Editing an antibody Fv against ribosomal protein bS18

The binder covers a surface of helices and loops on small ribosomal subunit protein bS18 from Actinomycetota, where arginines and aspartates lie among aromatic and aliphatic side chains. Nothing here was measured: all structures and effects on binding are computed predictions.

The target sequence is: MARKASTRRRPRSGSSYRRVKKRSCYFCDSKISYVDYKDITLLRRYISDARAKIRGRRSTGNCQRHQNAVARAVKNAREMALLPYTNQ

The starting Fv is: VH: EVQLVESGGGLVQPGGSLRLSCAASGFTDKHPDMHWVRQAPGKGLEWVASIQPHLDSKSYADSVKGRFTISADTSKNTAYLQMNSLRAEDTAVYYCARLERVKRGGTPTTTGLGYWGQGTLVTVSS VL: DIQMTQSPSSLSASVGDRVTITCRASQSIYNYLAWYQQKPGKAPKLLIYSASTLQSGVPSRFSGSRSGTDFTLTISSLQPEDFATYYCQQLYGYGNKFTFGQGTKVEIK

The two are predicted to dock like this:
Amino acid sequence: MARKASTRRRPRSGSSYRRVKKRSCYFCDSKISYVDYKDITLLRRYISDARAKIRGRRSTGNCQRHQNAVARAVKNAREMALLPYTNQ
Amino acid sequence: EVQLVESGGGLVQPGGSLRLSCAASGFTDKHPDMHWVRQAPGKGLEWVASIQPHLDSKSYADSVKGRFTISADTSKNTAYLQMNSLRAEDTAVYYCARLERVKRGGTPTTTGLGYWGQGTLVTVSS
Amino acid sequence: DIQMTQSPSSLSASVGDRVTITCRASQSIYNYLAWYQQKPGKAPKLLIYSASTLQSGVPSRFSGSRSGTDFTLTISSLQPEDFATYYCQQLYGYGNKFTFGQGTKVEIK
Repeated sequence: MARKASTRRRPRSGSSYRRVKKRSCYFCDSKISYVDYKDITLLRRYISDARAKIRGRRSTGNCQRHQNAVARAVKNAREMALLPYTNQ
Repeated sequence: EVQLVESGGGLVQPGGSLRLSCAASGFTDKHPDMHWVRQAPGKGLEWVASIQPHLDSKSYADSVKGRFTISADTSKNTAYLQMNSLRAEDTAVYYCARLERVKRGGTPTTTGLGYWGQGTLVTVSS
Repeated sequence: DIQMTQSPSSLSASVGDRVTITCRASQSIYNYLAWYQQKPGKAPKLLIYSASTLQSGVPSRFSGSRSGTDFTLTISSLQPEDFATYYCQQLYGYGNKFTFGQGTKVEIK
């Protein structure tokens, strides 16, 4: 197993135990039932800054249900031209 | 009931350092954002930095990048602004602020910077 | 970064006048704009968010509108307590880089 894990610069893979923070799902903690695609300020929390990619669960702490809801909302916002697909 | 209180301002010489604190109380949001906004005497508002501690996300205005560091201690509900290599143009009242969100039928909407402290003055002068 | 150009820098008006302040964004920010009022020696106060929605407790004489990248704050009948400086702020920028306009000082004649 000498293959480098892409120099550990990608937090999406591997078990980086030293990077674990006390994270919980914002939407669960706030009892949010629906993730609104029109709240761009909120959605940008979950989009990586320069490349406009949705951040993974490990980085966000979201539960799977709400992670899926965020992904749907971002897709909808992009389709409604409220968010770019690339750095804008 | 909610409150933001800045502290740590004062007089410092050019090239010096100061650390500002912003203590938050009464907030129930477990995923805070914190913003620093400054205002030079007689001038307008300038956004300086923001942090979302639970997402390990920080951003800075170009005017302070490399000199200022924003951080937070979520266990103390406190954000910090470490200001190094201070210049005369950094003289300002420094406010901390937070985004406000309102719920309509279980759906939150981000409004704007609805919560502000009263500010702390930083004077950079010989 | 997104620049907000606010005009005028100052104006004088009488009680009862209709006052209009404008902001222009350097790129599309849709409706992600807020307006703030600041009185001397005080922290800013949020007036309007999402370009046109009044913050709770703000008098109905305040209103906001958007046309493309141009945003307008209107005070329909100026009151003595409206003497203040007003700022727009965009809430669209990546990394929460939420820049402000330069401000408009409203002076009562």

Binder residues are marked HC (heavy chain) or LC (light chain) and numbered sequentially along each chain; unmarked residues belong to the target. Each design is made from, and compared with, the best so far, called the baseline.

The first design carries LC Y94V in CDR-L3, where the tyrosine rests against Arg44. With this edit, the binder likely ranks above the baseline, and the valine is kept. It only grazes Arg44, but salt bridges appear from HC Asp33 to Arg45 and from HC Arg101 to Asp39, and LC Tyr92 settles against Leu82. The smaller side chain may let the rest of the interface seat better.

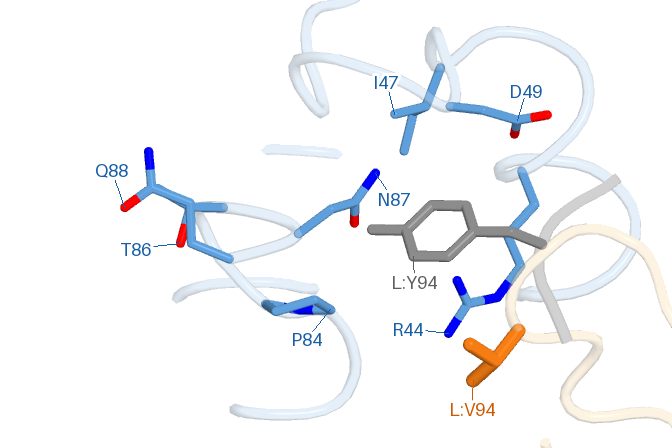
LC Y94V near Arg44, Asp49 and Asn87, with the old side chain in gray, the new one in orange and target residues in blue. The close-ups each come from a single predicted structure, whose polar contacts are dashed; only those that persist from model to model count as bonds in the text.

LC Y30W alters a CDR-L1 tyrosine that lies against Ala81 and Leu82 and hydrogen-bonds to the Ala81 backbone. The edit is predicted to help binding and joins the baseline. Tryptophan makes the same contacts, so they do not explain the gain, though its broader ring may cover this nonpolar patch more fully.

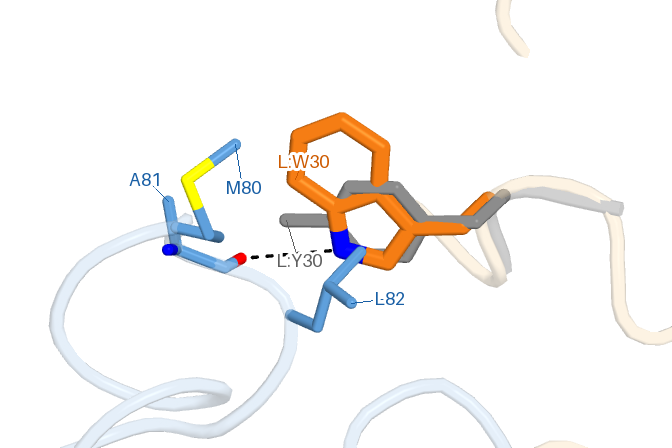
LC Y30W beside Met80, Ala81 and Leu82.

The third design combines HC Q52D, LC W30F and LC V94Y. HC Gln52, in CDR-H2, lies against Arg45, LC Trp30 holds the Ala81 patch, and LC Val94 grazes Arg44. Here the edits sharply lower predicted binding and are dropped. The aspartate forms a salt bridge with Arg45 and the tyrosine reaches Asp49, while phenylalanine, having no donor, loses the Ala81 hydrogen bond. No single edit can be blamed, but a new salt bridge evidently guarantees nothing.

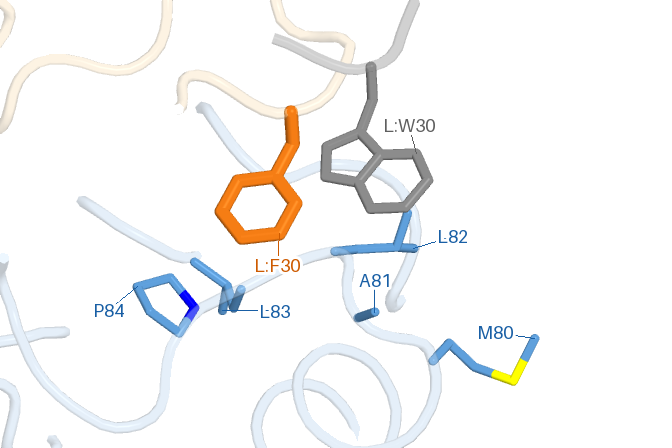
LC W30F beside Ala81, Leu82 and Leu83.

HC L55E replaces a CDR-H2 leucine nestled against Arg45, Tyr46 and Thr60, its backbone bonded to Arg55. With glutamate, the binder likely ranks below the baseline, so leucine stays. The backbone bond and the Arg45 contact survive, but Tyr46 and Thr60 are released. Despite the nearby arginines, this site seems to suit a nonpolar side chain better than an acid.

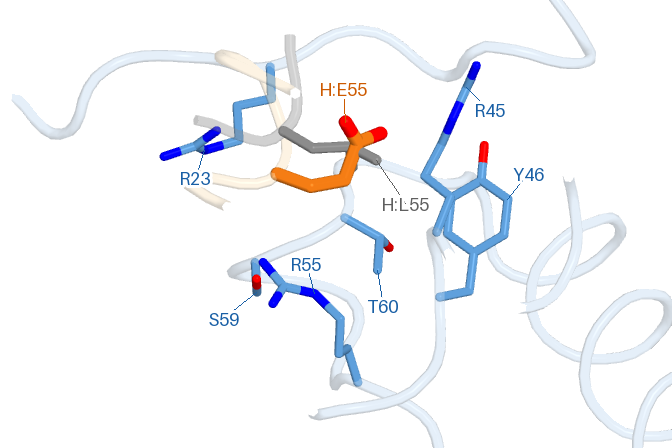
HC L55E among Arg45, Tyr46, Arg55 and Thr60.

Next come HC Q52M, LC W30I and LC G93E, at residues that respectively lean on Arg45, cover Ala81 and Leu82, and skim Arg44. Together they are expected to hurt binding badly, and none is kept. Methionine retains Arg45, glutamate hardly engages Arg44, and isoleucine holds only Leu82. LC Val94 gains Arg44 and Asp49, but HC His31 loses Tyr26 and Asp29, suggesting a wider shift that cannot be traced to one edit.

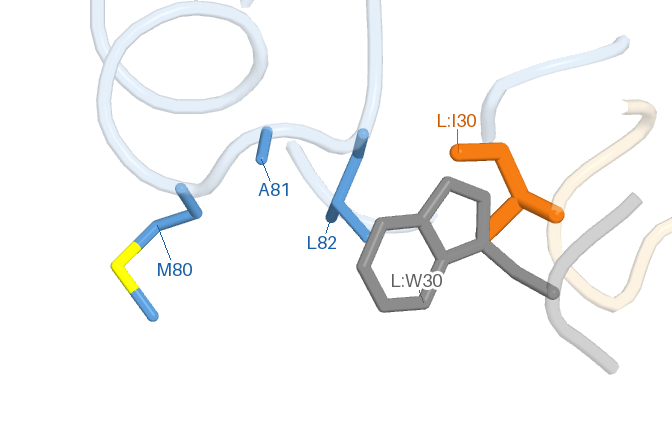
LC W30I beside Met80, Ala81 and Leu82.

LC Y92E changes a CDR-L3 tyrosine that contacts Ile40, Arg44 and Leu82 and hydrogen-bonds to Arg44 and the Leu82 backbone. Here the edit greatly lowers predicted binding and is discarded. The variant cannot be placed reliably on the target, so its contacts are unknown. Glutamate presumably cannot replace a ring that spans nonpolar side chains while donating a hydrogen bond.

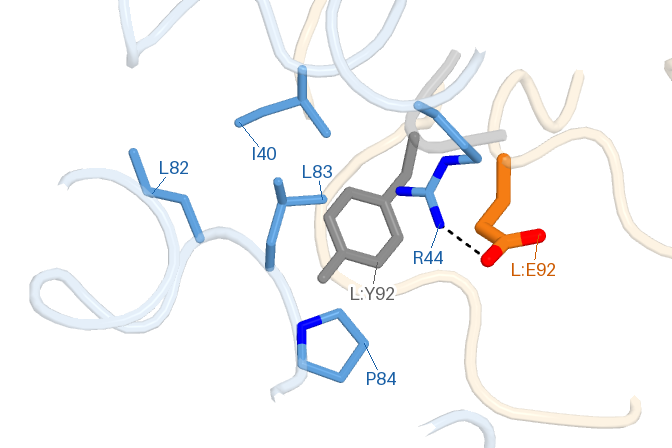
LC Y92E with Ile40, Arg44 and Leu82.

The seventh design brings together HC P108T, LC L91P and LC F98W. HC Pro108, in CDR-H3, sits against Ile32, while the LC Leu91 backbone bonds to Thr41 and LC Phe98 rests on it. With these edits, the binder likely ranks above the baseline, and all three are carried forward. Threonine keeps Ile32, and both new LC residues only brush Thr41. HC His31 and HC Asp33 add contacts with Arg45, and HC Ser57 bonds to Arg55, although some contacts with Asp29, Asp36 and Asp39 lapse. The benefit may lie in this rearrangement and belongs to the set as a whole.

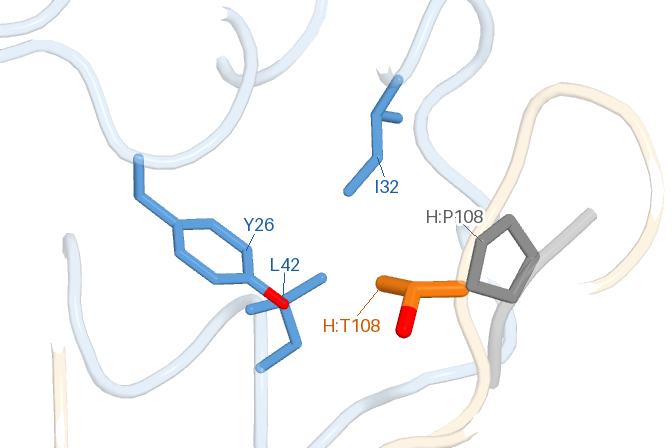
HC P108T near Tyr26, Ile32 and Leu42.

HC K30R concerns a CDR-H1 lysine that now has no stable partner on the target. The edit leaves predicted binding essentially unchanged and is not adopted. Arginine forms a salt bridge with Asp29, while LC Tyr32 loses its packing against Lys38. The bridge may be too exposed to water to contribute much.

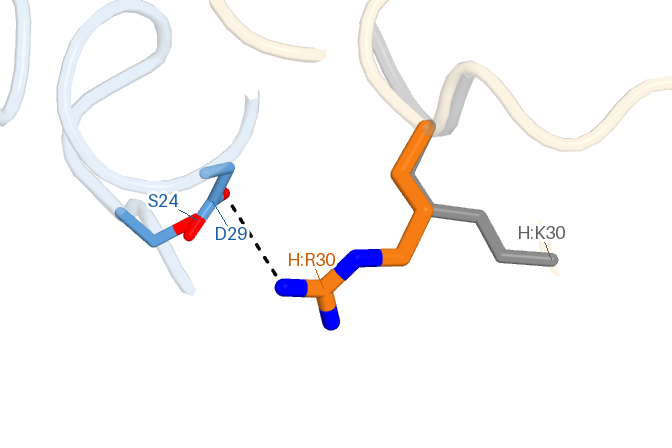
HC K30R near Ser24 and Asp29.

LC G93A adds a methyl group where the glycine backbone now hydrogen-bonds to Arg44. Here the edit keeps predicted binding steady, and glycine is retained. Alanine only skims Arg44, and LC Tyr32 again eases away from Lys38, so both lost contacts appear dispensable.

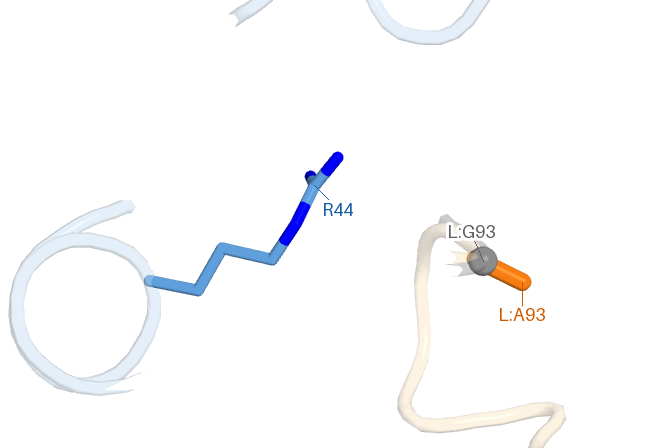
LC G93A beside Arg44.

The tenth design joins HC K30R, HC T107G and LC W98F. HC Lys30 is unpartnered, HC Thr107 lies against Tyr34 and bonds to its backbone, and LC Trp98 brushes Thr41. With these edits, the binder likely ranks far below the baseline, which stands. Arginine again pairs with Asp29, but glycine scarcely reaches Ile32 or Tyr34, phenylalanine finds no lasting contact, and the hold on Arg45, Arg55 and Ala81 loosens. Since HC K30R is neutral alone, suspicion falls on the other two, perhaps through a more flexible CDR-H3.

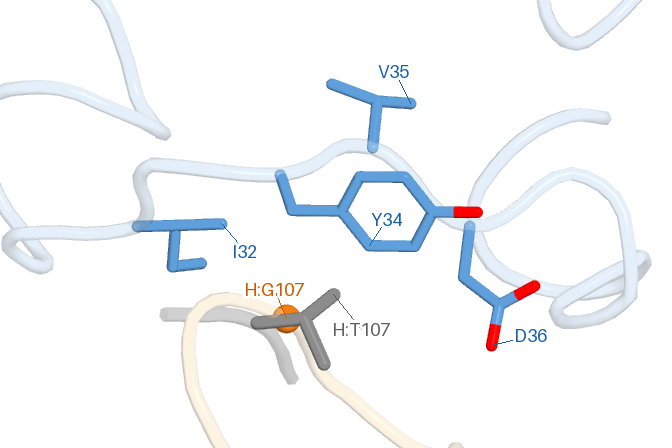
HC T107G near Ile32, Tyr34 and Asp36.

HC K58S shortens a CDR-H2 lysine that is only just within reach of Asp49. It makes no clear difference to predicted binding and is not kept. Serine is equally marginal, and the bond from HC Ser57 to Arg55 disappears, suggesting that neither it nor the lysine's charge matters much.

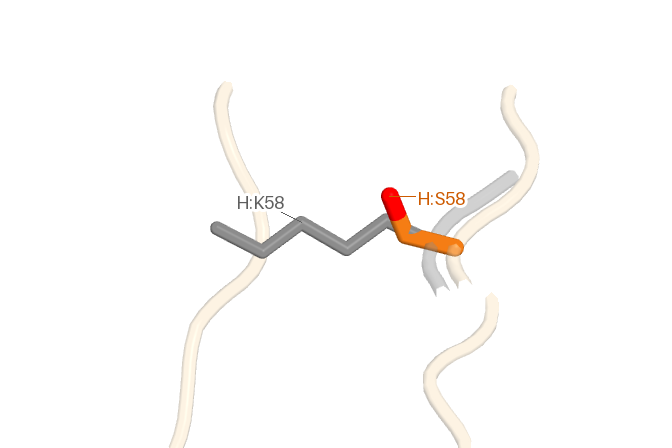
HC K58S, with no target residue close enough to be drawn.

HC S57L, HC T107V and LC Y92F each remove a hydroxyl, from residues that bond to Arg55, the Tyr34 backbone and the Leu82 backbone, respectively. Here the edits steeply lower predicted binding and are set aside. Those bonds all vanish: leucine turns to Arg45, valine lies against Tyr34 and Asp36, and phenylalanine keeps Ile40 and its backbone bond to Arg44 but leaves Leu82. HC His31, HC Asp33 and HC Leu55 also lose contacts with the arginines. The hydroxyls plausibly help to position the loops, though their shares cannot be separated.

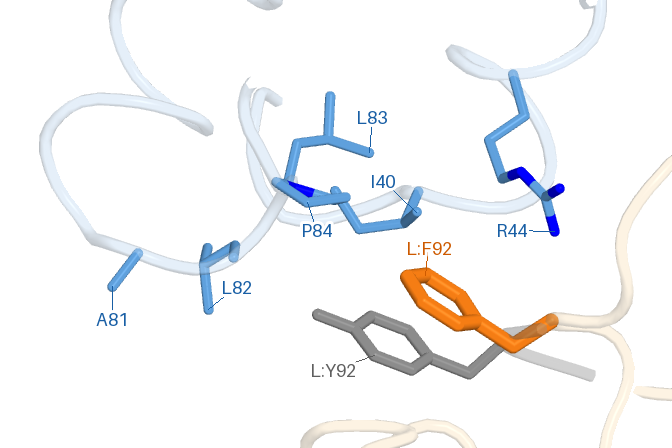
LC Y92F with Ile40, Arg44 and Leu82.

LC G93D places an acid at the glycine whose backbone bonds to Arg44. With this edit, the binder likely ranks alongside the baseline, which is unchanged. The backbone bond persists and LC Val94 gains Pro84, but no salt bridge forms, which may be why the charge adds nothing.

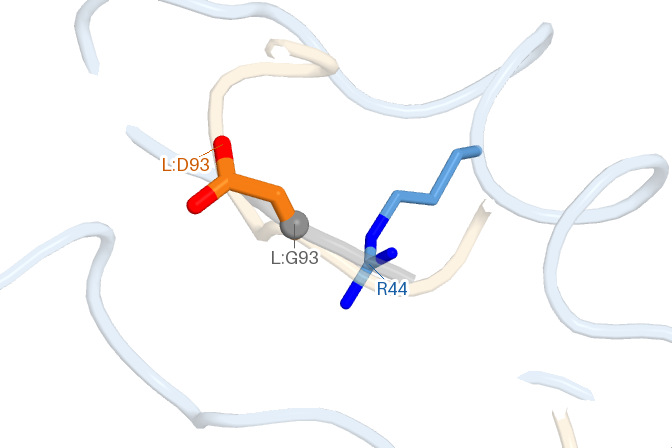
LC G93D beside Arg44.

LC V94Q replaces the valine, which by now rests against Asn87. The edit is not expected to change binding appreciably, and valine remains. Glutamine brushes Arg44, Pro84 and the target's last residues without gripping any, as might be expected at a tolerant edge of the interface.

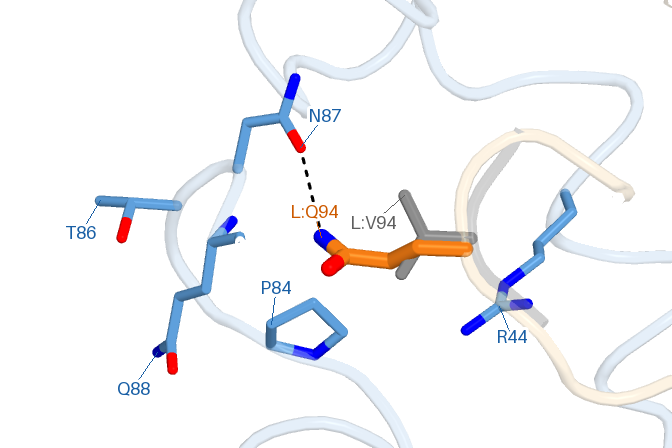
LC V94Q near Arg44, Pro84, Thr86, Asn87 and Gln88.

LC V94Y restores the starting tyrosine in place of that same valine against Asn87. Here the edit holds predicted binding about level and is not adopted. Tyrosine now bonds to the Asp49 backbone instead of lying on Arg44. Valine's earlier advantage thus seems to depend on its surroundings, which have since changed.

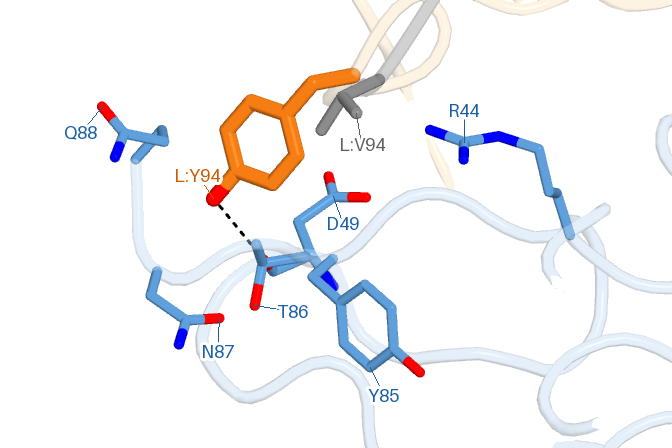
LC V94Y near Arg44, Asp49 and Asn87.

HC D33P alters the CDR-H1 aspartate that lies against Arg45 and forms a salt bridge with it. With proline, the binder likely ranks far below the baseline, so aspartate stays. No dependable arrangement of the complex emerges. Proline removes the charge and constrains the backbone, and either change could be responsible.

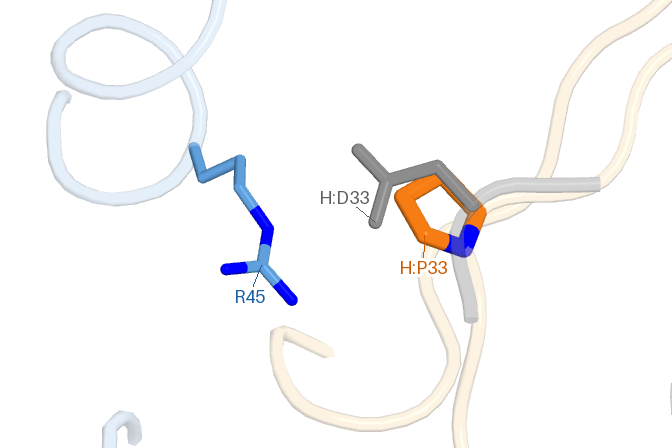
HC D33P beside Arg45, with the variant laid onto the earlier design's pose.

HC T109V swaps a hydroxyl for a methyl at a CDR-H3 residue in glancing contact with Asp39. Predicted binding hardly moves, and threonine is retained. Valine is just as distant, which probably explains the indifference, although backbone bonds from HC Gly106 to Ser33 and LC Gly93 to Arg44 are lost.

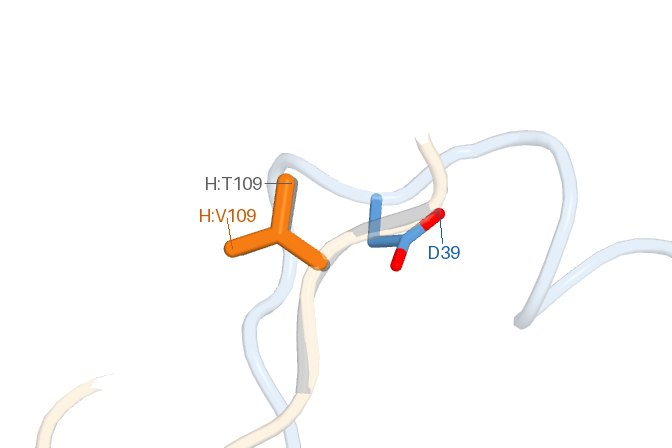
HC T109V near Asp39.

Another design combines HC P53D, HC S57I and LC W30I. HC Pro53 grazes Arg23, HC Ser57 bonds to Arg55, and LC Trp30 covers Ala81 and Leu82. Here the edits keep predicted binding roughly steady, and the baseline stands. Aspartate gains a salt bridge and a backbone bond with Lys21, HC Ile57 lies against Arg45, and LC Ile30 holds only Leu82. Some contacts with Arg45, Ser33 and Lys38 also lapse. Gains may offset losses, but the tryptophan is evidently not indispensable in this setting.

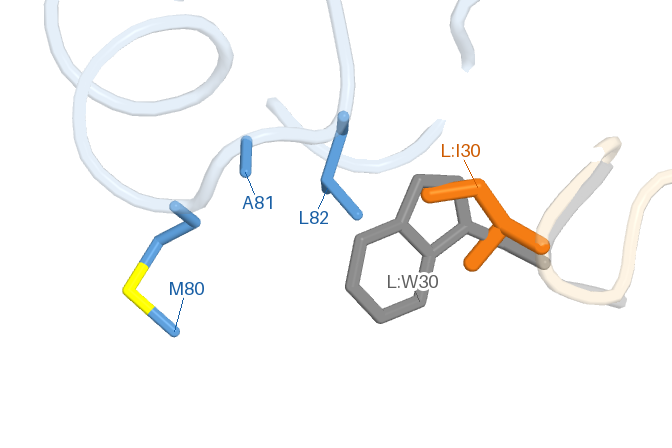
LC W30I, in this combination, beside Met80, Ala81 and Leu82.

The best design overall is the seventh, carrying HC P108T with LC Y30W, L91P, Y94V and F98W. It is predicted to bind far better than the start, with a confidently modelled interface.

Its sequence is: VH: EVQLVESGGGLVQPGGSLRLSCAASGFTDKHPDMHWVRQAPGKGLEWVASIQPHLDSKSYADSVKGRFTISADTSKNTAYLQMNSLRAEDTAVYYCARLERVKRGGTTTTTGLGYWGQGTLVTVSS VL: DIQMTQSPSSLSASVGDRVTITCRASQSIWNYLAWYQQKPGKAPKLLIYSASTLQSGVPSRFSGSRSGTDFTLTISSLQPEDFATYYCQQPYGVGNKWTFGQGTKVEIK

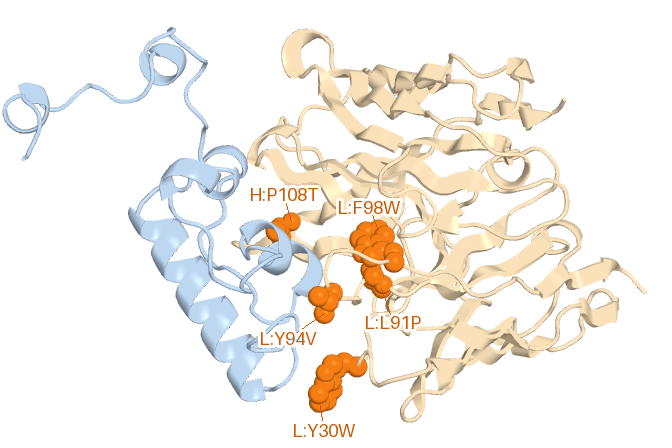
The whole final complex, with the target in pale blue, the binder in pale orange and side chains that differ from the start as orange spheres.

The predictions favor a binder that holds both the arginine-rich region around Arg45 and the nonpolar patch of Ile40, Ala81 and Leu82. The first is best served by aspartate at HC 33, paired with Arg45, and a nonpolar leucine at HC 55, against Tyr46 and Thr60. The second is suited by rings that can also donate a hydrogen bond to the target backbone: tyrosine at LC 92 and, less strictly, tryptophan at LC 30. CDR-H3 adds threonines at HC 107, 108 and 110, against Tyr34, Ile32, and Asp39 with Thr41, although none is tested alone. LC Pro91 and LC Trp98 are likewise supported only together with HC Thr108.

In the final context, HC 30, 58 and 109 and LC 93 and 94 tolerate the single edits tried, and added charge at HC 30 or LC 93 brings no predicted gain. The predictions argue against glutamate at HC 55 or LC 92, proline at HC 33, and stripping several hydrogen-bonding hydroxyls at once. Although the target is rich in arginine, they favor preserving packing and well-placed hydrogen bonds over simply adding acids.